Scientist: The target is an IPExxxVDY family protein from Flavobacteriaceae, possibly just one domain of it: MAIHRLLDDFEETEFTLIALHSHLEDYRLAYWLNKALNIRLSKAETIEIAAQKVFENFEWLNEQEDVMWNLVANTTYIQKKRRKAVFSLFEAEEQPVKGYLIPEMKKVDYFLKIDTEEMYLNISDITSKIQQIPNIITTYKVAANQLKSKTNLIF

The starting design is a 77-residue minibinder: GNMSEKAKEAWRKFLREEIGEEELTAEKLRAMIEILEEPKGMEKALEYFRKYGVKDEEELREIHKILFMLLMEMEAQ

Modelled complex:
């Protein structure tokens, strides 16, 4: 369908998406990524998808190469209100609920987004360097255009 | 953000006594971060920071976070 194809072309921004599985805190991961990849991520405005779904974001605009780098958390925790506590003794505890930036990939801890239209990226070189960071469990490229939630990555 | 006031106070005391205002550089911050990231680095740093009022690893971890955030801010310029 022509309209659908046109919208897909508009949404097919030229960015690379890399998944990171790691227990590192976001600021430590950003530091190690900066060192491993020779980039300059710093804390930036959080990514908000809906009320209470706010994800940490580190960013670097490399103006010389015209490349934007983002490290974004895939999880956040939301305080869930429990409506029925008055009727039950076992409902005394609050249970935080996980929110996801990309819900179809719940096991991913972080995404590294690399947005450029003019720079060729050696993805295997990038993931190889990331894998050398202590406490990276695994890392791999993601086909972002195949994600149901891909519009959450347009920021 | 929501950093412990004790951690902020300990950090300010450290800066006054060990670094001086005019001498805090990105190079010094990187060196401090690297020391803390070494094996047992947090244990040694905790013993050192006790004289500035840091009582446990949780408070020291807040200082550790300050180091990363400051360094990244300096290098983003």
């Amino acid at each position: 369908m022509a309209i659908h194809r046109l919208l897909d072309d508009f949404e097919e921004t030229e960015f690379t998406l890399i998944a990171l599985h790691s227990h590192l805190e976001d600021y430590r991961l950003a530091y190690w990524l900066n060192k491993a990849l020779n980039i300059r991520l710093s804390k930036a405005e959080t990514i908000e998808i809906a009320a209470q779904k706010v994800f940490e974001n580190f960013e670097w605009l490399n103006e010389q190469e015209d490349v934007m780098w983002n490290l974004v958390a895939n999880t956040t925790y939301i305080q869930k209100k429990r409506r029925k506590a008055v009727f039950s003794l076992f409902e005394a505890e609050e249970q935080p609920v996980k929110g996801y930036l990309i819900p179809e990939m719940k096991k991913v801890d972080y995404f590294l987004k690399i947005d450029t239209e003019e720079m060729y990226l050696n993805i295997s070189d990038i993931t190889s360097k990331i894998q050398q960071i202590p406490n990276i469990i695994t890392t791999y490229k993601v086909a972002a255009n195949q994600l149901k939630s891909k519009t959450n990555l347009i920021f | 953000g929501n950093m412990s006031e004790k951690a902020k106070e300990a950090w300010r005391k450290f800066l006054r006594e060990e670094i001086g205002e005019e001498e805090l550089t990105a190079e010094k911050l990187r060196a401090m971060i690297e020391i803390l990231e070494e094996p047992k680095g947090m244990e040694k740093a905790l013993e050192y920071f006790r004289k500035y009022g840091v009582k446990d690893e949780e408070e020291l971890r807040e200082i550790h976070k300050i180091l990363f955030m400051l360094l990244m801010e300096m290098e983003a310029q």

How does it sit?

Colleague: Every structure and binding verdict here comes from computation, with no measurement behind it. The binder uses helices 2 and 4. On helix 4, K65 lies against the target's Y27, F68 against Y27, R28 and Y31, M69 against K43, and L71 against Y31. M72 reaches target residues Y27 and A30 in a helix, S42 in a loop and F58 in a strand, while R61 sits near the like-charged R28.

On helix 2, I33 touches the target's Y31 and E34 forms a salt bridge with its K35. E37 pairs with target R28 and rests against W32.

Scientist: What happens when the binder takes K65→R + M72→Q?

Colleague: The pair is predicted to weaken binding, so the start remains the running best. The variant has no reliable pose, leaving its contacts unknown. Glutamine puts a polar amide where methionine met a largely nonpolar patch, which may be costly, but I can't separate that from changing the lysine beside target Y27.

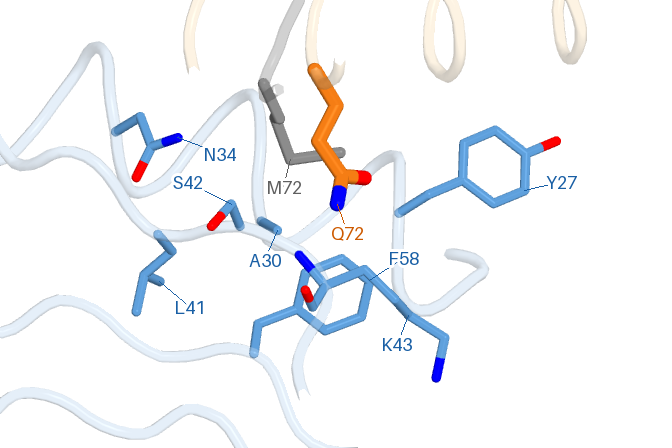
Binder mutation M72→Q near target Y27, A30, S42 and F58, with the old side chain gray, the new one orange and target residues blue. These views use one predicted model apiece and draw its polar contacts as dashes; only those that persist from model to model count as bonds in the text.

Scientist: And E37→V + F68→L?

Colleague: That scores below the start, again without a trustworthy pose. Valine cannot keep E37's salt bridge to target R28, and leucine lacks the ring that F68 sets against Y27, R28 and Y31. Either loss could be responsible.

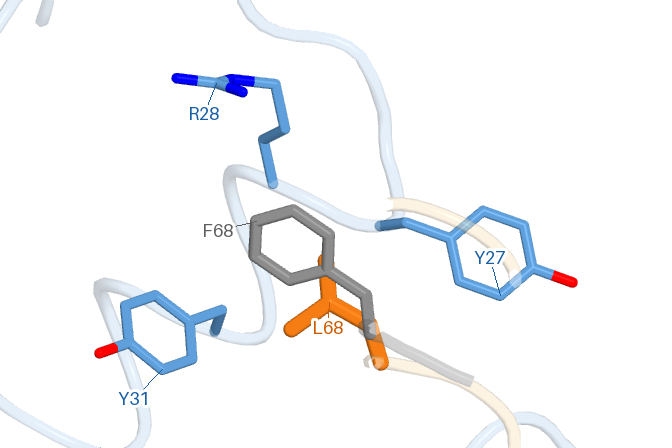
Binder mutation F68→L beside target Y27, R28 and Y31.

Scientist: What does R61→F do?

Colleague: It makes a poorer predicted binder than the start. Removing a positive charge near target R28 might seem helpful, but the placement becomes too uncertain for contacts to explain the result. Perhaps a hydrophobic ring is ill suited to a spot near the charged E25 and R28 of the target.

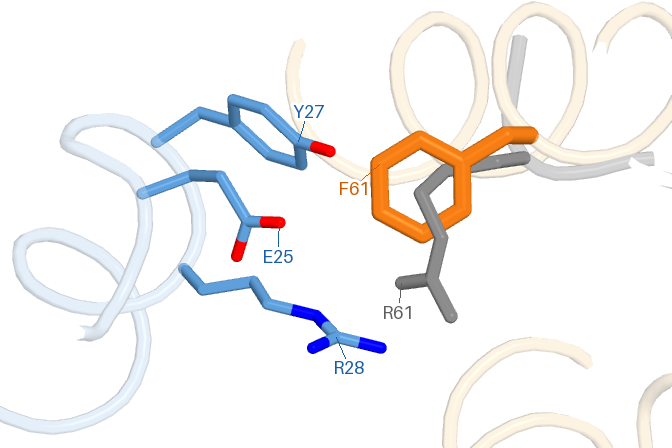
Binder mutation R61→F with target E25, Y27 and R28.

Scientist: How about M72→L?

Colleague: This is predicted to strengthen binding greatly and becomes the running best. Leucine keeps methionine's contacts with target Y27, A30, S42 and F58 and adds Y31, while the binder's M69 now reaches F58 too. I infer that a branched, less flexible hydrophobic side chain fits this patch more snugly.

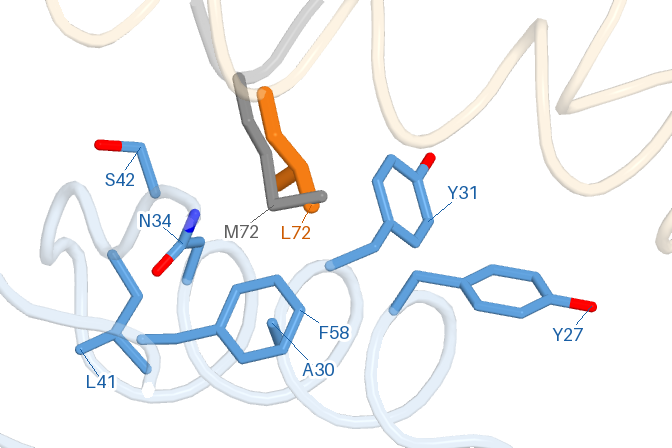
Binder mutation M72→L among target Y27, A30, Y31, S42 and F58.

Scientist: With L72 in place, what about K65→A?

Colleague: It scores below the running best. Alanine still touches target Y27, so the partner is unchanged. Lysine's long hydrocarbon stem can cover more of an aromatic ring than a methyl group can, which may account for the difference.

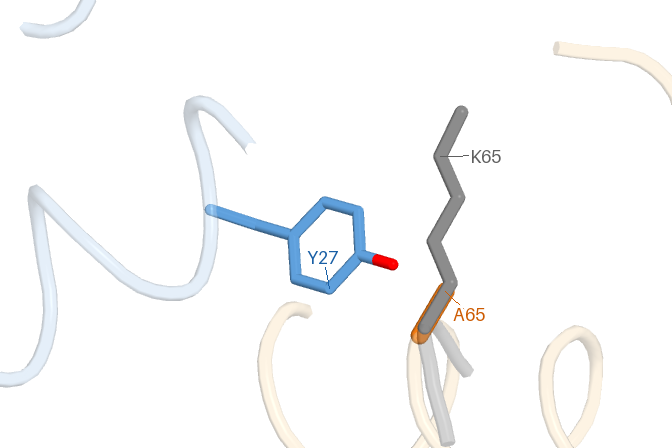
Binder mutation K65→A next to target Y27.

Scientist: And E34→K, on helix 2?

Colleague: Predicted binding weakens, so it is dropped. In the running best, E34 only grazes target Y31, and lysine makes no lasting contact. That small change explains little. Since E34 pairs with target K35 in the starting pose, a positive charge here may be unwelcome.

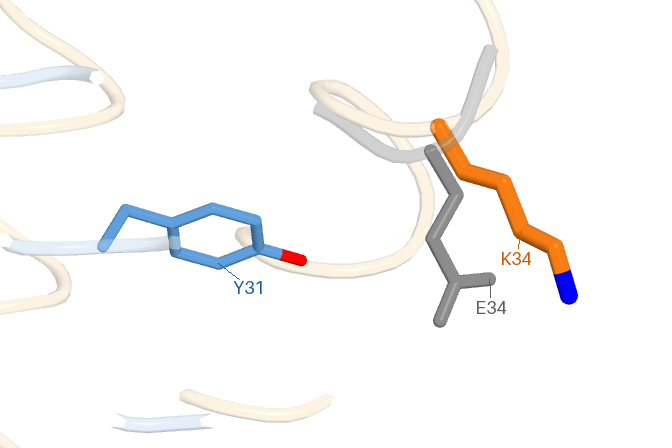
Binder mutation E34→K near target Y31.

Scientist: What comes of F68→Y?

Colleague: It gives a better predicted binder and is carried forward. Tyrosine lies against target Y27, R28 and Y31 just as phenylalanine does, and the binder's R61 gains a salt bridge with E25 in a target loop. The added hydroxyl has no evident hydrogen-bond partner, so the benefit may come from a small shift in how the helix sits.

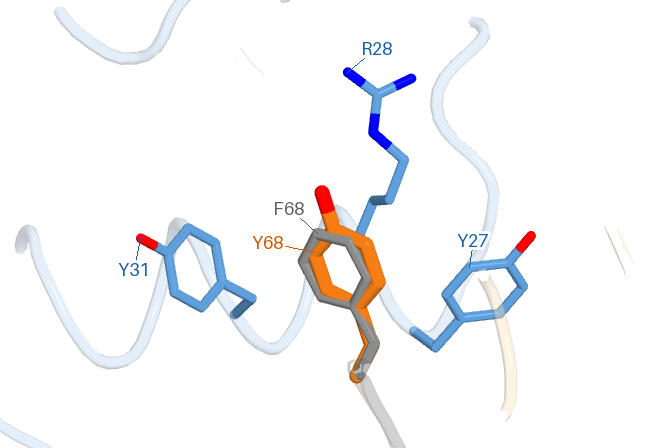
Binder mutation F68→Y against target Y27, R28 and Y31.

Scientist: How does L72→K + E73→L fare?

Colleague: It scores far below the running best, with no dependable pose. Beforehand, L72 nestles against target A30, Y31, S42 and F58, whereas E73 only brushes S42. Burying a lysine charge in that patch is a likely problem, though the mutation at 73 may contribute.

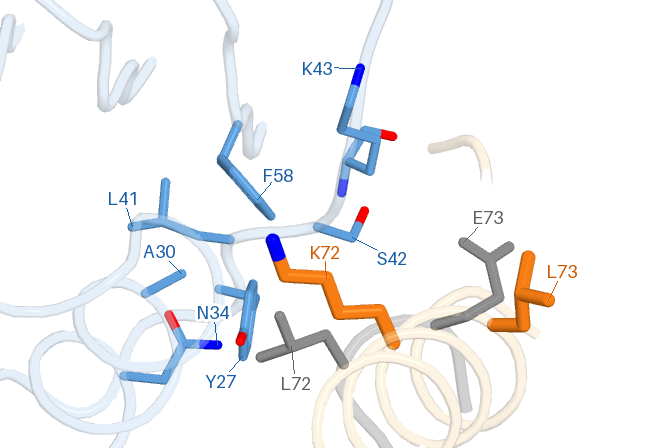
Binder mutations L72→K + E73→L, laid onto the earlier design's pose, near target A30, S42, K43 and F58.

Scientist: And L72→V + E73→I?

Colleague: This is a much poorer predicted binder as well, and its placement is uncertain. Valine is hydrophobic but shorter than leucine, so it may not span the patch from target A30 to F58. Valine and isoleucine also branch close to the backbone, which helices tolerate less well. Neither mutation can be blamed alone.

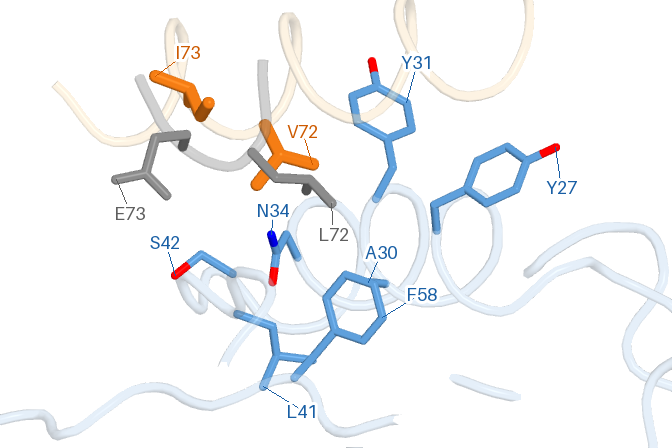
Binder mutations L72→V + E73→I near target A30, Y31, S42 and F58.

Scientist: What about I33→M?

Colleague: It is predicted to weaken binding sharply. Methionine still meets target Y31, as isoleucine does, but contacts shift elsewhere. The binder's E37 leaves W32, R61 loses its salt bridge with E25, and L72 exchanges S42 for Y27. This suggests that isoleucine's compact shape helps seat both helices.

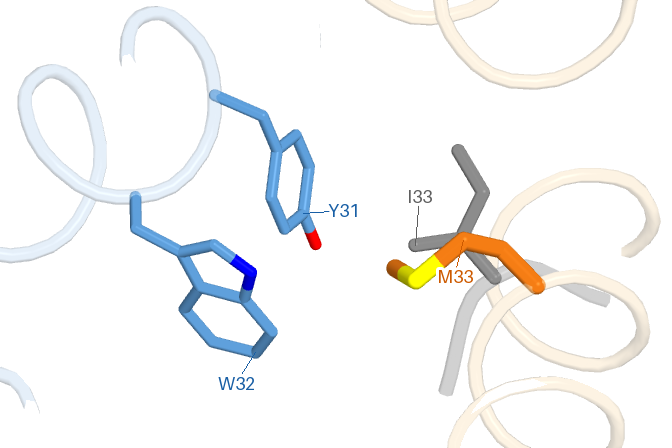
Binder mutation I33→M beside target Y31 and W32.

Scientist: What if the charge at 61 is reversed, with R61→E?

Colleague: The variant scores below the running best. Glutamate gains a salt bridge with target R28, but faces a like charge at E25, arginine's former partner. The binder's L72 picks up Y27, while E37 loses touch with W32 and H64 with R28. The new pairing apparently fails to cover those costs.

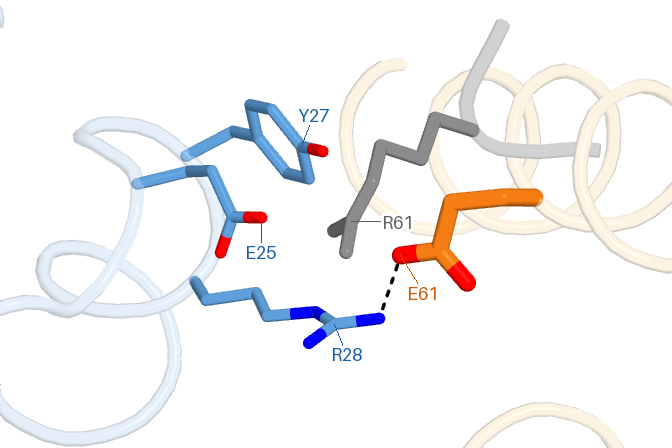
Binder mutation R61→E with target E25, Y27 and R28.

Scientist: And E37→I?

Colleague: Predicted binding is far weaker. Isoleucine stays against target W32 but cannot form the salt bridge with R28, and the binder's H64 loses R28 too. E34 regains its pairing with target K35, which isn't enough. Position 37 seems to need its negative charge as well as its contact with the ring.

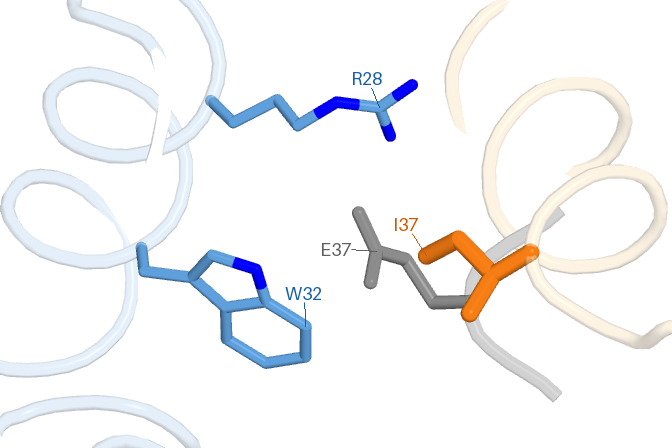
Binder mutation E37→I near target R28 and W32.

Scientist: What does L36→Y do?

Colleague: It scores above the running best and takes its place. Leucine has no consistent contact with the target, whereas tyrosine reaches R28. The binder's E37 also gains a hydrogen bond to W32, although H64 loses R28. Aromatic rings sit well against arginine's flat, charged end, which plausibly favors tyrosine here.

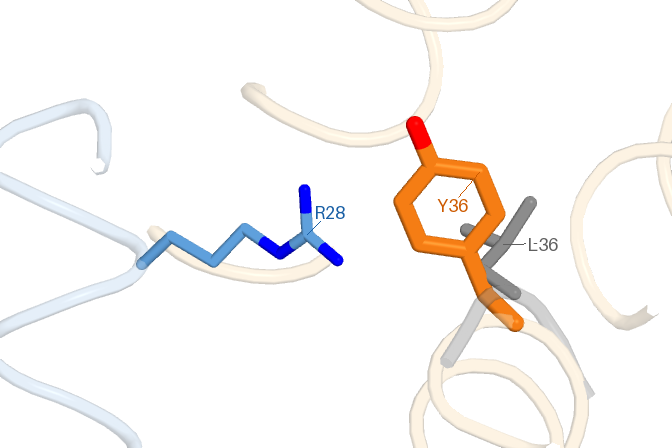
Binder mutation L36→Y beside target R28.

Scientist: And K8→A + Y52→F?

Colleague: Together they are predicted to strengthen binding, and both are kept. Position 8 is on helix 1 and position 52 on helix 3, and neither holds a contact with the target before or after. The interface contacts therefore offer no explanation. An effect on the binder's own fold is possible, but I can't credit either mutation separately.

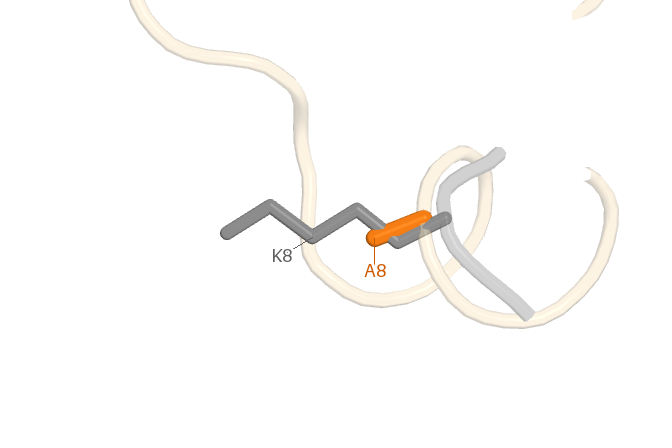
Binder mutation K8→A, with no target residue close enough to be drawn.

Scientist: What happens with Y36→L in that design?

Colleague: It becomes a far poorer predicted binder, so tyrosine stays. Going back to leucine removes this position's contact with target R28 and adds nothing in its place. That supports the idea that the ring's reach to the arginine matters.

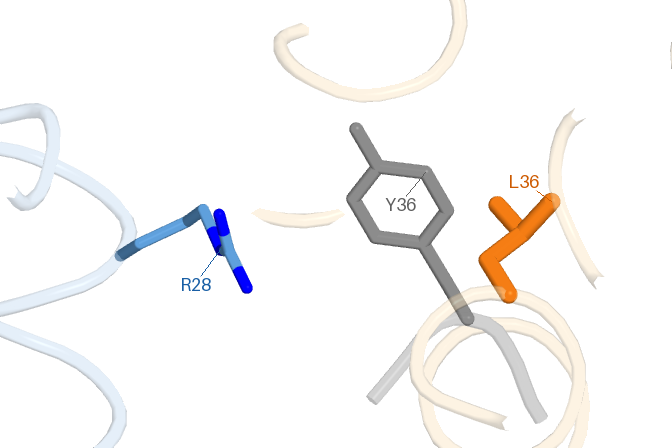
Binder mutation Y36→L near target R28.

Scientist: And L72→N?

Colleague: That scores far below the running best. Asparagine keeps target S42 but loses A30, Y31 and F58. It is branched much like leucine, yet smaller and polar. With no accompanying mutation to confuse matters, this is the clearest sign that the patch favors a hydrophobic side chain.

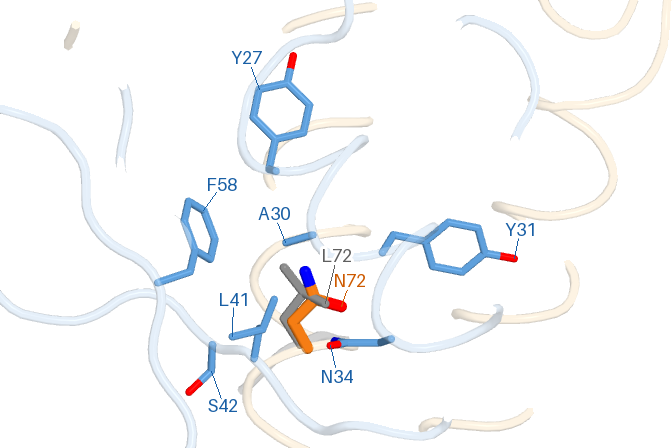
Binder mutation L72→N among target A30, Y31, S42 and F58.

Scientist: Which design is best overall?

Colleague: The one carrying K8→A + L36→Y + Y52→F + F68→Y + M72→L. It scores far above the start, and its interface is predicted with confidence. Its sequence is: GNMSEKAAEAWRKFLREEIGEEELTAEKLRAMIEIYEEPKGMEKALEYFRKFGVKDEEELREIHKILYMLLLEMEAQ

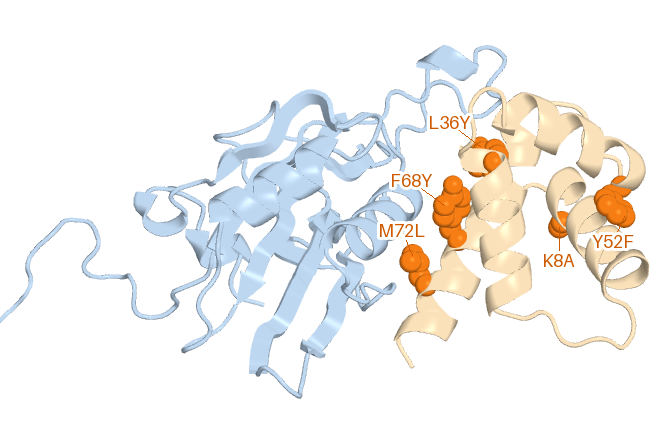
The whole final complex, with the target pale blue, the binder pale orange and the side chains that differ from the start as orange spheres.

Scientist: So what does this target want from a binder?

Colleague: The predictions favor hydrophobic cover for the target's Y27, A30, Y31 and F58, with well-placed charges alongside. On binder helix 4, that means leucine at 72, tyrosine at 68 and a long side chain such as lysine at 65. M69 and L71 add to the packing, though no round varies them. On helix 2, compact I33 suits target Y31, aromatic Y36 reaches R28, and acidic E37 pairs with R28 while hydrogen-bonding to W32. Arginine at binder position 61 complements target E25.

The predictions disfavor a polar side chain at 72, and possibly a charged or shorter one, though those appear only in paired mutations. They also argue against methionine at 33, leucine at 36, a hydrophobic replacement at 37, alanine at 65, phenylalanine at 61, and reversing the charge at 34 or 61.